# Side-chain replacements in a minibinder against a Pseudomonas antitoxin

The target was the antitoxin subunit of a Pseudomonas toxin-antitoxin system: MKVTKRGSSRVPSMVAVLLSGKNSDDRMAIYRAVRSGLALQSVLNMIENSEVYKQRGVLSKIVGASDRTLARRLKMPNEALTAEQSTRALNYAEVLEKATDVLGSRELAEQWMVKPARGLDGEVPIDLISNSVGYELVTDFLTRIEYGVY

The starting design was a 64-residue minibinder: SKKEKKEFLKAGNKLIDKYFKKSKDKEKIEEAREELKELVAEPEIDDVEFFRRELMGLIKEFQQ

The predicted pose of the binder on its target:
Amino acid sequence: MKVTKRGSSRVPSMVAVLLSGKNSDDRMAIYRAVRSGLALQSVLNMIENSEVYKQRGVLSKIVGASDRTLARRLKMPNEALTAEQSTRALNYAEVLEKATDVLGSRELAEQWMVKPARGLDGEVPIDLISNSVGYELVTDFLTRIEYGVY
Amino acid sequence: SKKEKKEFLKAGNKLIDKYFKKSKDKEKIEEAREELKELVAEPEIDDVEFFRRELMGLIKEFQQ
């Protein structure tokens, strides 16, 4: 498969991976996709693109289901998730994308995601993303370090 | 470790490129890259938050 020419994104954003390559710059389109429900396959594609998200059980956190329920859902990967499940998937994608941009590489972002963070009172960033307050704490922190405000 | 230092150096140069994209002062950019090398050589540079904090301080100094 031929990749795009110079002058376009070389590494697909994690949000673009989640949205099956659609433009991640249109916030209204993202809202509508999440409201309508993302296919489980889209979340699987995102998870496959992050070794840390794969290893830390992010799929089960997004779906919010027992092992038996998750096994049944995996048989129907093209069926839509709820808006709430889709929002959690978007939150995970957005945090990893922002951390990659702020810290300079995916490798450093993933390292940071799984270690206690001094700027988050010793909390592990990946563990915070599953609820809305934790997601806001993580994104606010990344914004502060991006602009040099601690 | 040597692998972690290589990754920090690569990420740091990307961040320098990002924050100096509009700068035409090649001398300042090269000074920032040299300071990055010294930062990465420090024995405690296995902490991503420490690395990011120190690098931003360096970038701010060279943007003056």

The binder's first helix lay against target residues Gly104 to Leu108. Its third helix faced a largely hydrophobic surface including Leu103, Trp112, Phe141 and Ile145, bordered by a loop carrying Arg118. Throughout, residues numbered 100 or above belong to the target, and all others to the binder.

Each round was compared with the baseline, the best design up to that point. All structures and outcomes were computational predictions, untested by experiment.

## 1. Positions 7 and 53

For Glu7Leu + Arg53Ile, the predicted binding verdict was strongly favorable. On the first helix, Glu7 had hydrogen-bonded to Ser105 but sat near the like-charged Glu107. Leucine gave up the bond and removed the likely repulsion, while still packing against Glu107 and Leu108. On the third helix, Ile53 kept arginine's contact with Tyr150 and added one with hydrophobic Ile145. Either replacement could have driven the gain, and the pair entered the baseline.

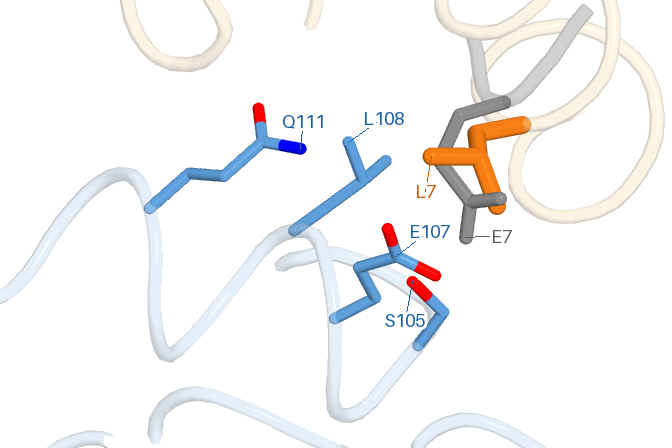
Glu7Leu beside Ser105, Glu107 and Leu108, with the old side chain gray, the new one orange and target residues blue. Only one of the repeated predictions is pictured each time, with dashes for its possible hydrogen bonds; the text goes by what most predictions agree on, which may be fewer bonds.

## 2. Position 49

After Glu49Val, predicted binding was reduced. Glu49, on the third helix, had packed against Ala117, Arg118 and Phe141 and hydrogen-bonded to the backbone of Arg118 and Gly119. Valine touched Trp112, Phe141 and Ile145, but this packing apparently could not replace the carboxylate's hold on the loop. The baseline stood.

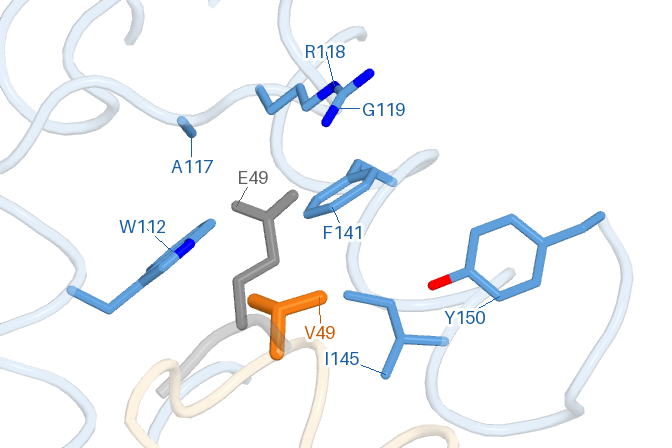
Glu49Val among Trp112, Arg118, Gly119 and Phe141.

## 3. Positions 7 and 52

Once Leu7Met + Arg52Phe was made, the modeled interaction was severely undermined. Met7 kept leucine's partners. Arg52, on the third helix, had hydrogen-bonded to the Val102 backbone and packed against Val102, Leu103 and Ile145, whereas phenylalanine met only Leu103 and Leu108. The lost bond was a plausible cause, though not an isolated one. Neither replacement was kept.

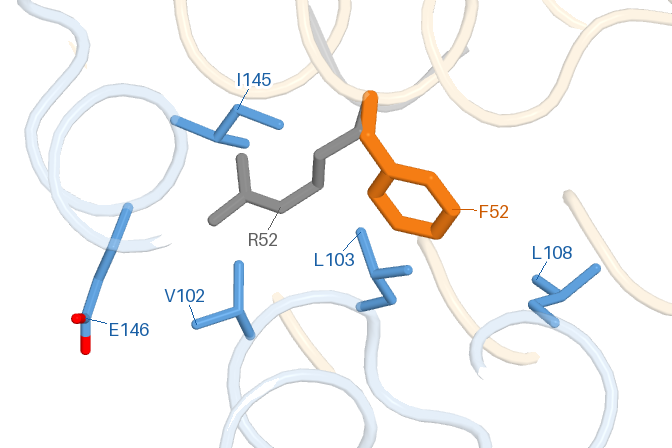
Arg52Phe near Val102, Leu103, Leu108 and Ile145.

## 4. Position 56

Met56Glu amounted to a major downgrade in predicted binding and was discarded. From the third helix, methionine had only grazed the stretch from Ile145 to Tyr150. Glutamate packed against Gly148, while Ile53 lost Ile145. A negative charge may have been poorly tolerated near Glu146.

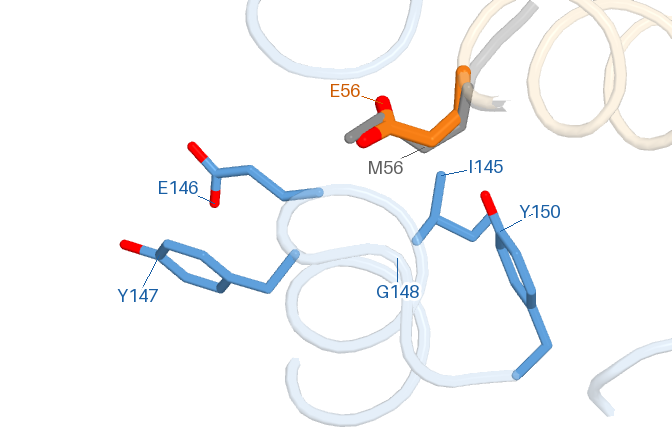
Met56Glu beside Ile145, Glu146, Gly148 and Tyr150.

## 5. Positions 4 and 49

Glu4Asp + Glu49Met was expected to lower affinity sharply and was dropped. Glu4, early in the first helix, had merely brushed Gln111. Methionine could not reproduce Glu49's backbone hydrogen bonds, a likely cost, but the variant could not be placed reliably enough to assign contacts.

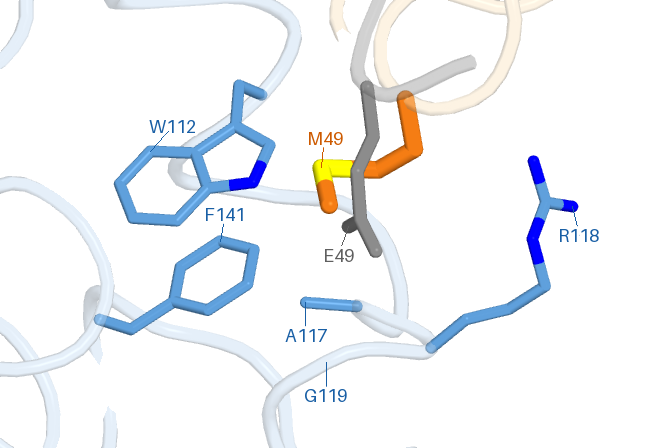
Glu49Met overlaid on the earlier design's pose, near Trp112, Arg118 and Gly119.

## 6. Positions 7 and 11

Modeling suggested that, with Leu7Trp + Ala11Tyr, the binder lost much of its affinity. Ala11 had rested against Gly104, where a small side chain allows close approach. The two aromatic rings may have crowded this face of the first helix, although no dependable binding geometry emerged. The baseline was retained.

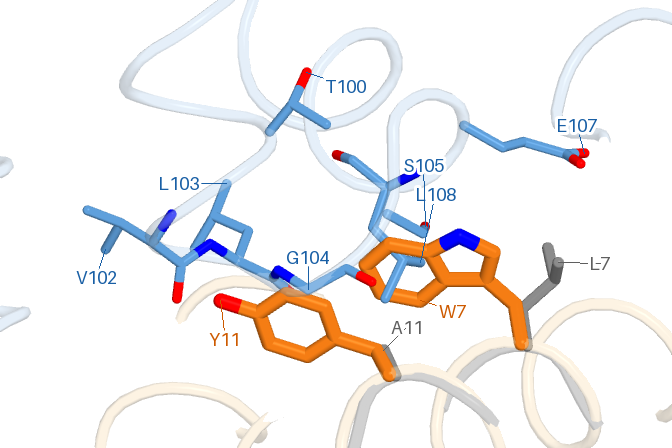
Leu7Trp + Ala11Tyr superimposed on the earlier pose, beside Gly104, Glu107 and Leu108.

## 7. Position 53

The computed verdict on Ile53Trp was strongly unfavorable. Tryptophan still met Tyr150 but no longer Ile145, suggesting that compact isoleucine fitted these neighbors better than a broad ring. Isoleucine stayed.

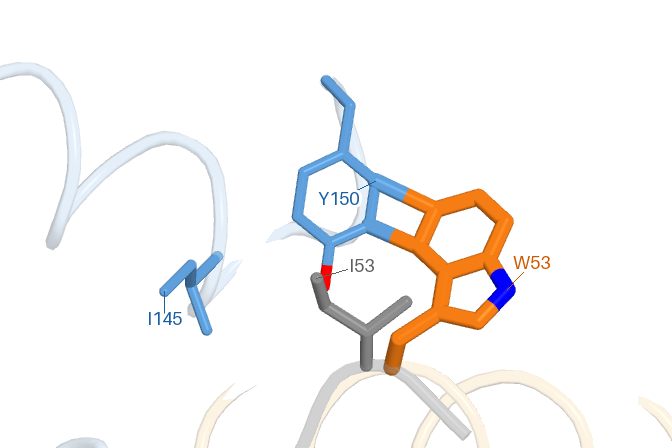
Ile53Trp with Ile145 and Tyr150.

## 8. Positions 11 and 15

Predicted binding after Ala11Tyr + Leu15Met was greatly reduced, and the pair was set aside. Both original residues had packed against Gly104 from successive helical turns, and the variant's placement was uncertain. Tyr11 again suggested crowding, but it was never tested alone.

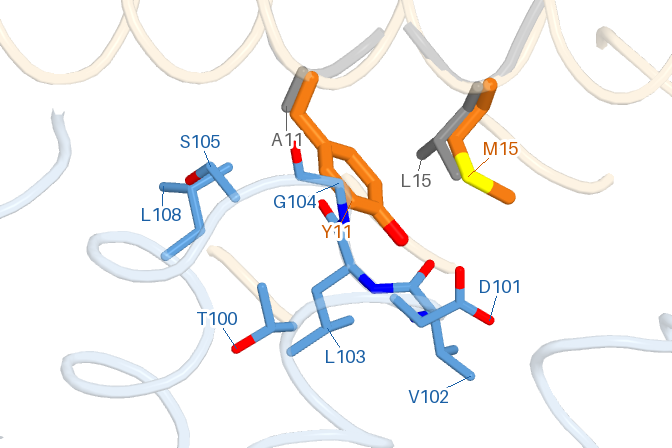
Ala11Tyr + Leu15Met overlaid on the earlier pose, around Leu103 and Gly104.

## 9. Positions 4 and 49

With Glu4Gln + Glu49Trp in place, the predicted interaction was badly weakened, and no reliable complex was obtained. Glutamine was a modest change near Gln111, whereas tryptophan substituted a bulky ring for the carboxylate that held the Arg118 loop, making it the likelier cause. The baseline was unchanged.

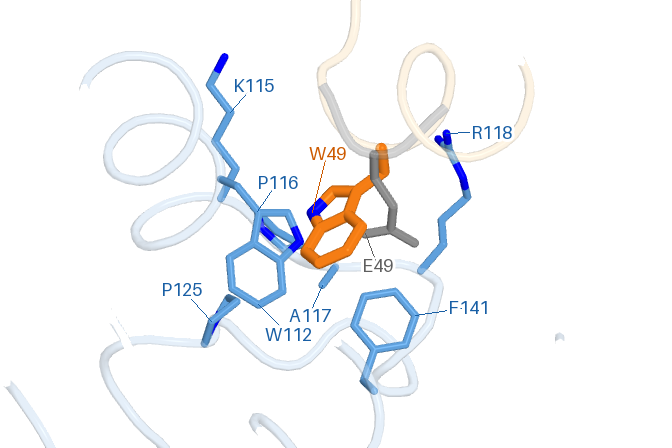
Glu49Trp laid onto the earlier pose, near Trp112, Arg118 and Phe141.

## 10. Position 52

Arg52Tyr represented a steep downgrade in modeled binding. Tyrosine preserved the packing against Val102, Leu103 and Ile145 but not the hydrogen bond to the Val102 backbone, and Ile53 also lost Ile145. As with phenylalanine, packing seemed unable to substitute for arginine's long reach and hydrogen-bonding tip. Arginine was retained.

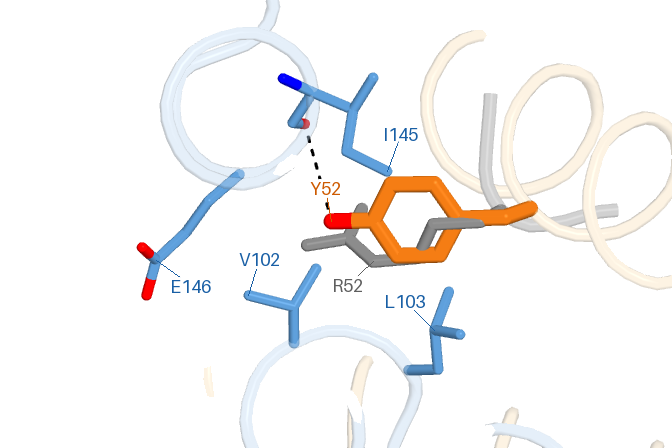
Arg52Tyr beside Val102, Leu103 and Ile145.

## 11. Positions 3 and 15

Lys3Arg + Leu15Asn was expected to reduce affinity substantially and was not adopted. Lys3 had been only marginally in contact with Glu107, and arginine kept its charge. Asparagine made the side chain facing Gly104 polar, possibly weakening the packing there, but the binding geometry remained unresolved.

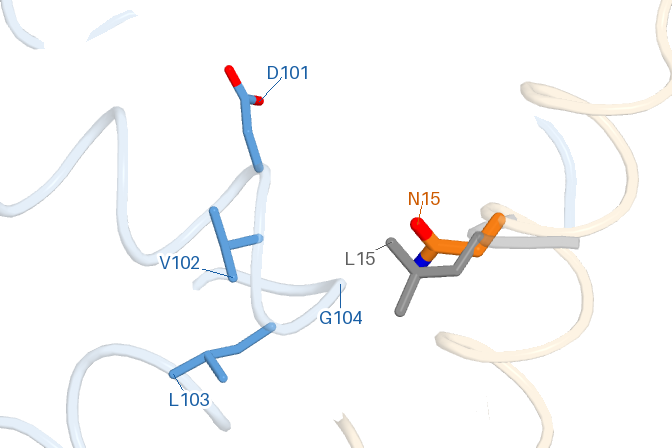
Leu15Asn superimposed on the earlier pose, near Leu103 and Gly104.

## 12. Positions 49 and 56

Modeling indicated that Glu49Tyr + Met56Arg cost the binder much of its affinity. Tyr49 packed against Arg118 and Phe141 without glutamate's backbone hydrogen bonds. Arg56, unlike methionine, bonded to the backbone of Arg144 and Ile145 and packed against Tyr147 and Gly148. Meanwhile Val48 lost Trp112 and Ile53 lost Tyr150. The new contacts apparently did not offset the losses, and the baseline stood.

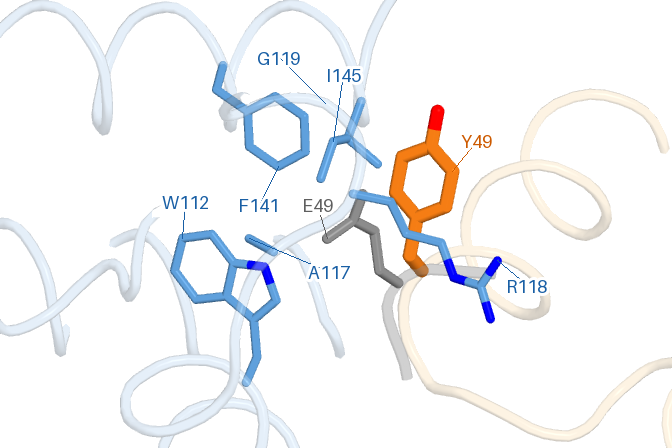
Glu49Tyr near Arg118, Gly119 and Phe141.

## 13. Positions 14 and 47

For Lys14Tyr + Asp47Asn, the predicted verdict was heavily unfavorable. Tyr14, on the first helix, packed against Gly104, which lysine had scarcely reached. In the loop before the third helix, neutral Asn47 forfeited aspartate's salt bridge to Arg118, a plausible contributor to the decline. Val48 also lost Trp112, and Ile53 lost Ile145. The pair was rejected.

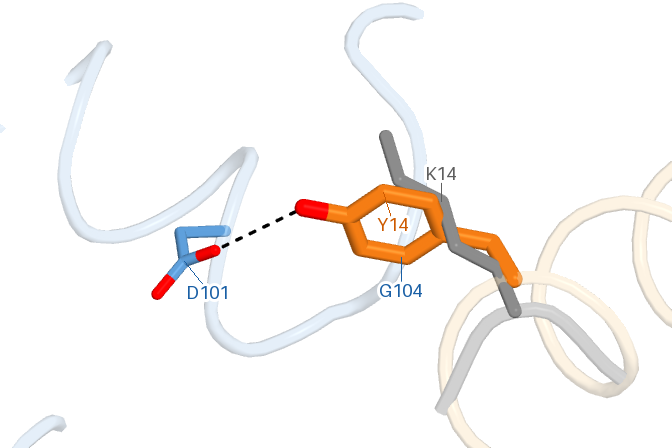
Lys14Tyr beside Asp101 and Gly104.

## 14. Positions 7 and 15

Following Leu7Tyr + Leu15Glu, computed binding was much reduced. The binder adopted a different pose, in which neither new residue made lasting contact with the target. A ring at position 7 and a charge facing Gly104 may have disfavored the original arrangement. Both leucines stayed.

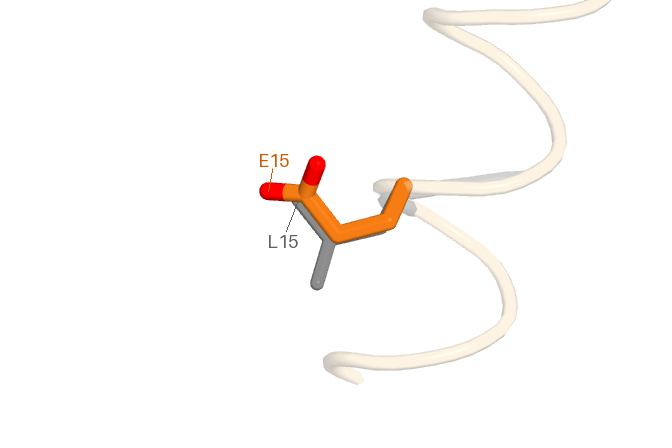
Leu15Glu with the old binder laid onto the new pose and no target residue close enough to draw.

## 15. Position 7

Once Leu7Val was introduced, the predicted interaction was severely weakened, and the binder could not be positioned with confidence. Shorter, beta-branched valine may have reached Glu107 and Leu108 poorly, and it favors helices less than leucine. Hydrophobicity alone appeared insufficient, and leucine was kept.

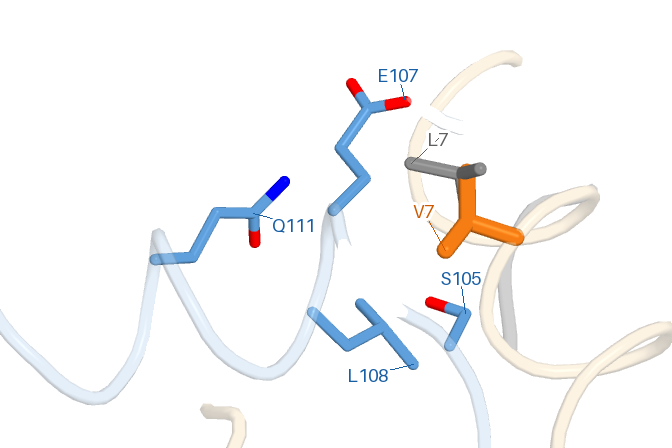
Leu7Val overlaid on the earlier pose, near Glu107 and Leu108.

## 16. Position 55

Leu55Met was a large downgrade in predicted binding and was discarded. Neither side chain at this third-helix position touched the target consistently, and Ala11, Leu15 and Phe51 actually gained packing against Leu103 or Leu108. The contacts did not explain the result.

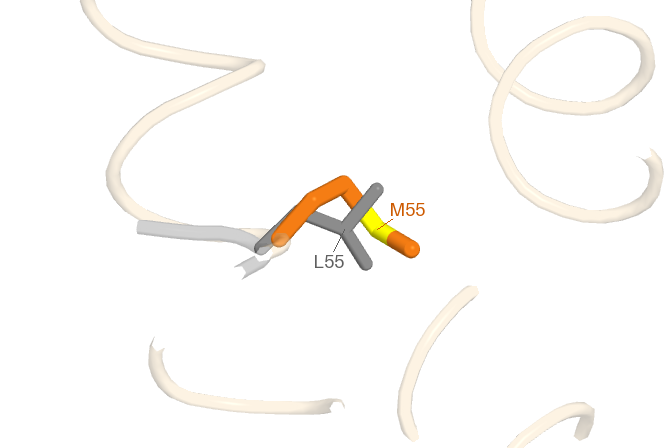
Leu55Met, with no target residue near enough to be drawn.

## 17. Position 50

Phe50Ser was expected to raise affinity. Near the start of the third helix, phenylalanine had only skimmed Arg118, whereas serine hydrogen-bonded to it. A small hydroxyl group probably suited this charged neighbor better than a little-used ring. Ser50 joined the baseline.

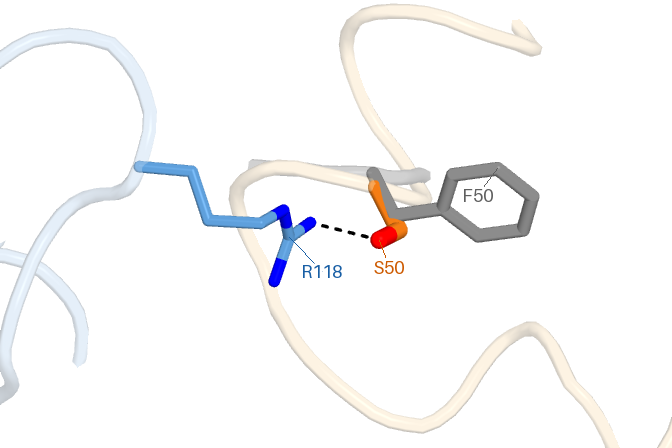
Phe50Ser beside Arg118.

## 18. Positions 4 and 53

Modeling suggested that the binder lost affinity with Glu4Met + Ile53Lys. Met4 packed against Gln111 more closely than glutamate had. Lys53 retained Tyr150 but missed Ile145, as arginine and tryptophan had, which pointed to position 53 without proving it responsible. Neither was carried forward.

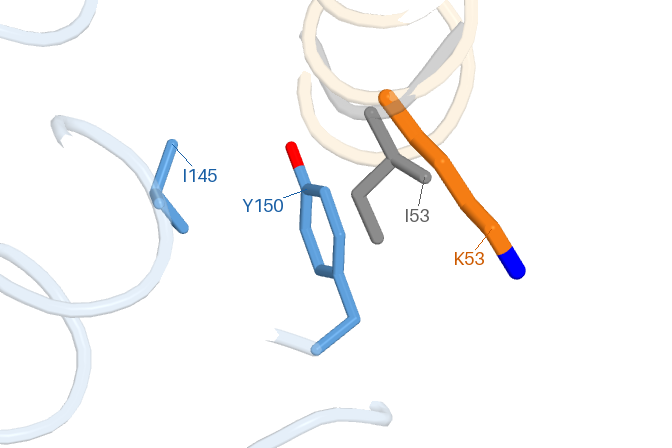
Ile53Lys with Ile145 and Tyr150.

## 19. Positions 4 and 14

For Glu4Gln + Lys14His, the predicted binding verdict was favorable. Slight contacts became firmer: Gln4 hydrogen-bonded to Gln111, a natural amide pairing, and His14 packed against Gly104. Val48 gained Gln111 and Phe51 gained Leu108, while Leu7 lost Leu108 and Lys18 lost its salt bridge to Glu146. The credit could not be divided, and both replacements were kept.

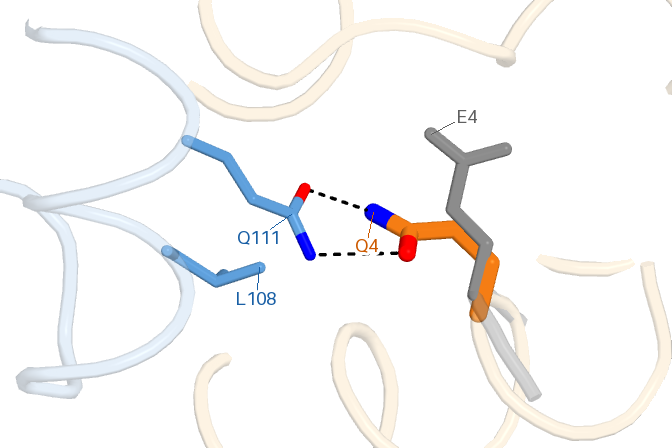
Glu4Gln near Leu108 and Gln111.

## The resulting design and the target's preferences

The best design carried Glu4Gln + Glu7Leu + Lys14His + Phe50Ser + Arg53Ile: SKKQKKLFLKAGNHLIDKYFKKSKDKEKIEEAREELKELVAEPEIDDVESFRIELMGLIKEFQQ

It was predicted to bind far better than the starting design, with a confidently modeled interface.

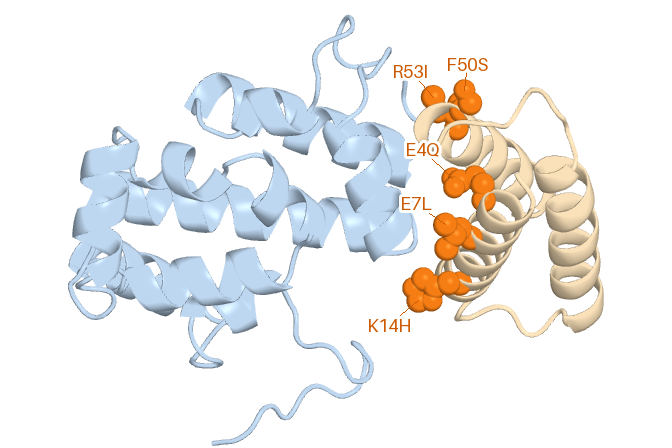
The final complex, with the target pale blue, the binder pale orange and the side chains that differ from the start as orange spheres.

On the third helix and preceding loop, the predictions favored polar partners for the Arg118 loop: Asp47 for the salt bridge, Glu49 for the backbone and Ser50 for a further hydrogen bond. They also favored Arg52, bonding to the Val102 backbone, and compact, hydrophobic Ile53 against Ile145 and Tyr150. Val48 and Phe51 provided hydrophobic packing around Leu108 but were never varied.

On the first helix, the preferred arrangement placed Gln4 at Gln111, Leu7 beside Glu107, and small Ala11 with His14 and Leu15 over Gly104, although much of this evidence came from paired replacements. Phe8 on Leu108, Lys18 at Asp101, and the backbone bonds from Tyr19 to Glu146 and from Lys60 to Gly148 completed the interface.

The predictions argued against hydrophobic replacements for Glu49, aromatic rings at positions 7, 11, 52 and 53, polar residues at 15 and charged residues at 56. Even the conservative Leu7Val and Leu55Met were strongly disfavored, so neither chemical similarity nor additional contacts guaranteed that predicted binding would be maintained.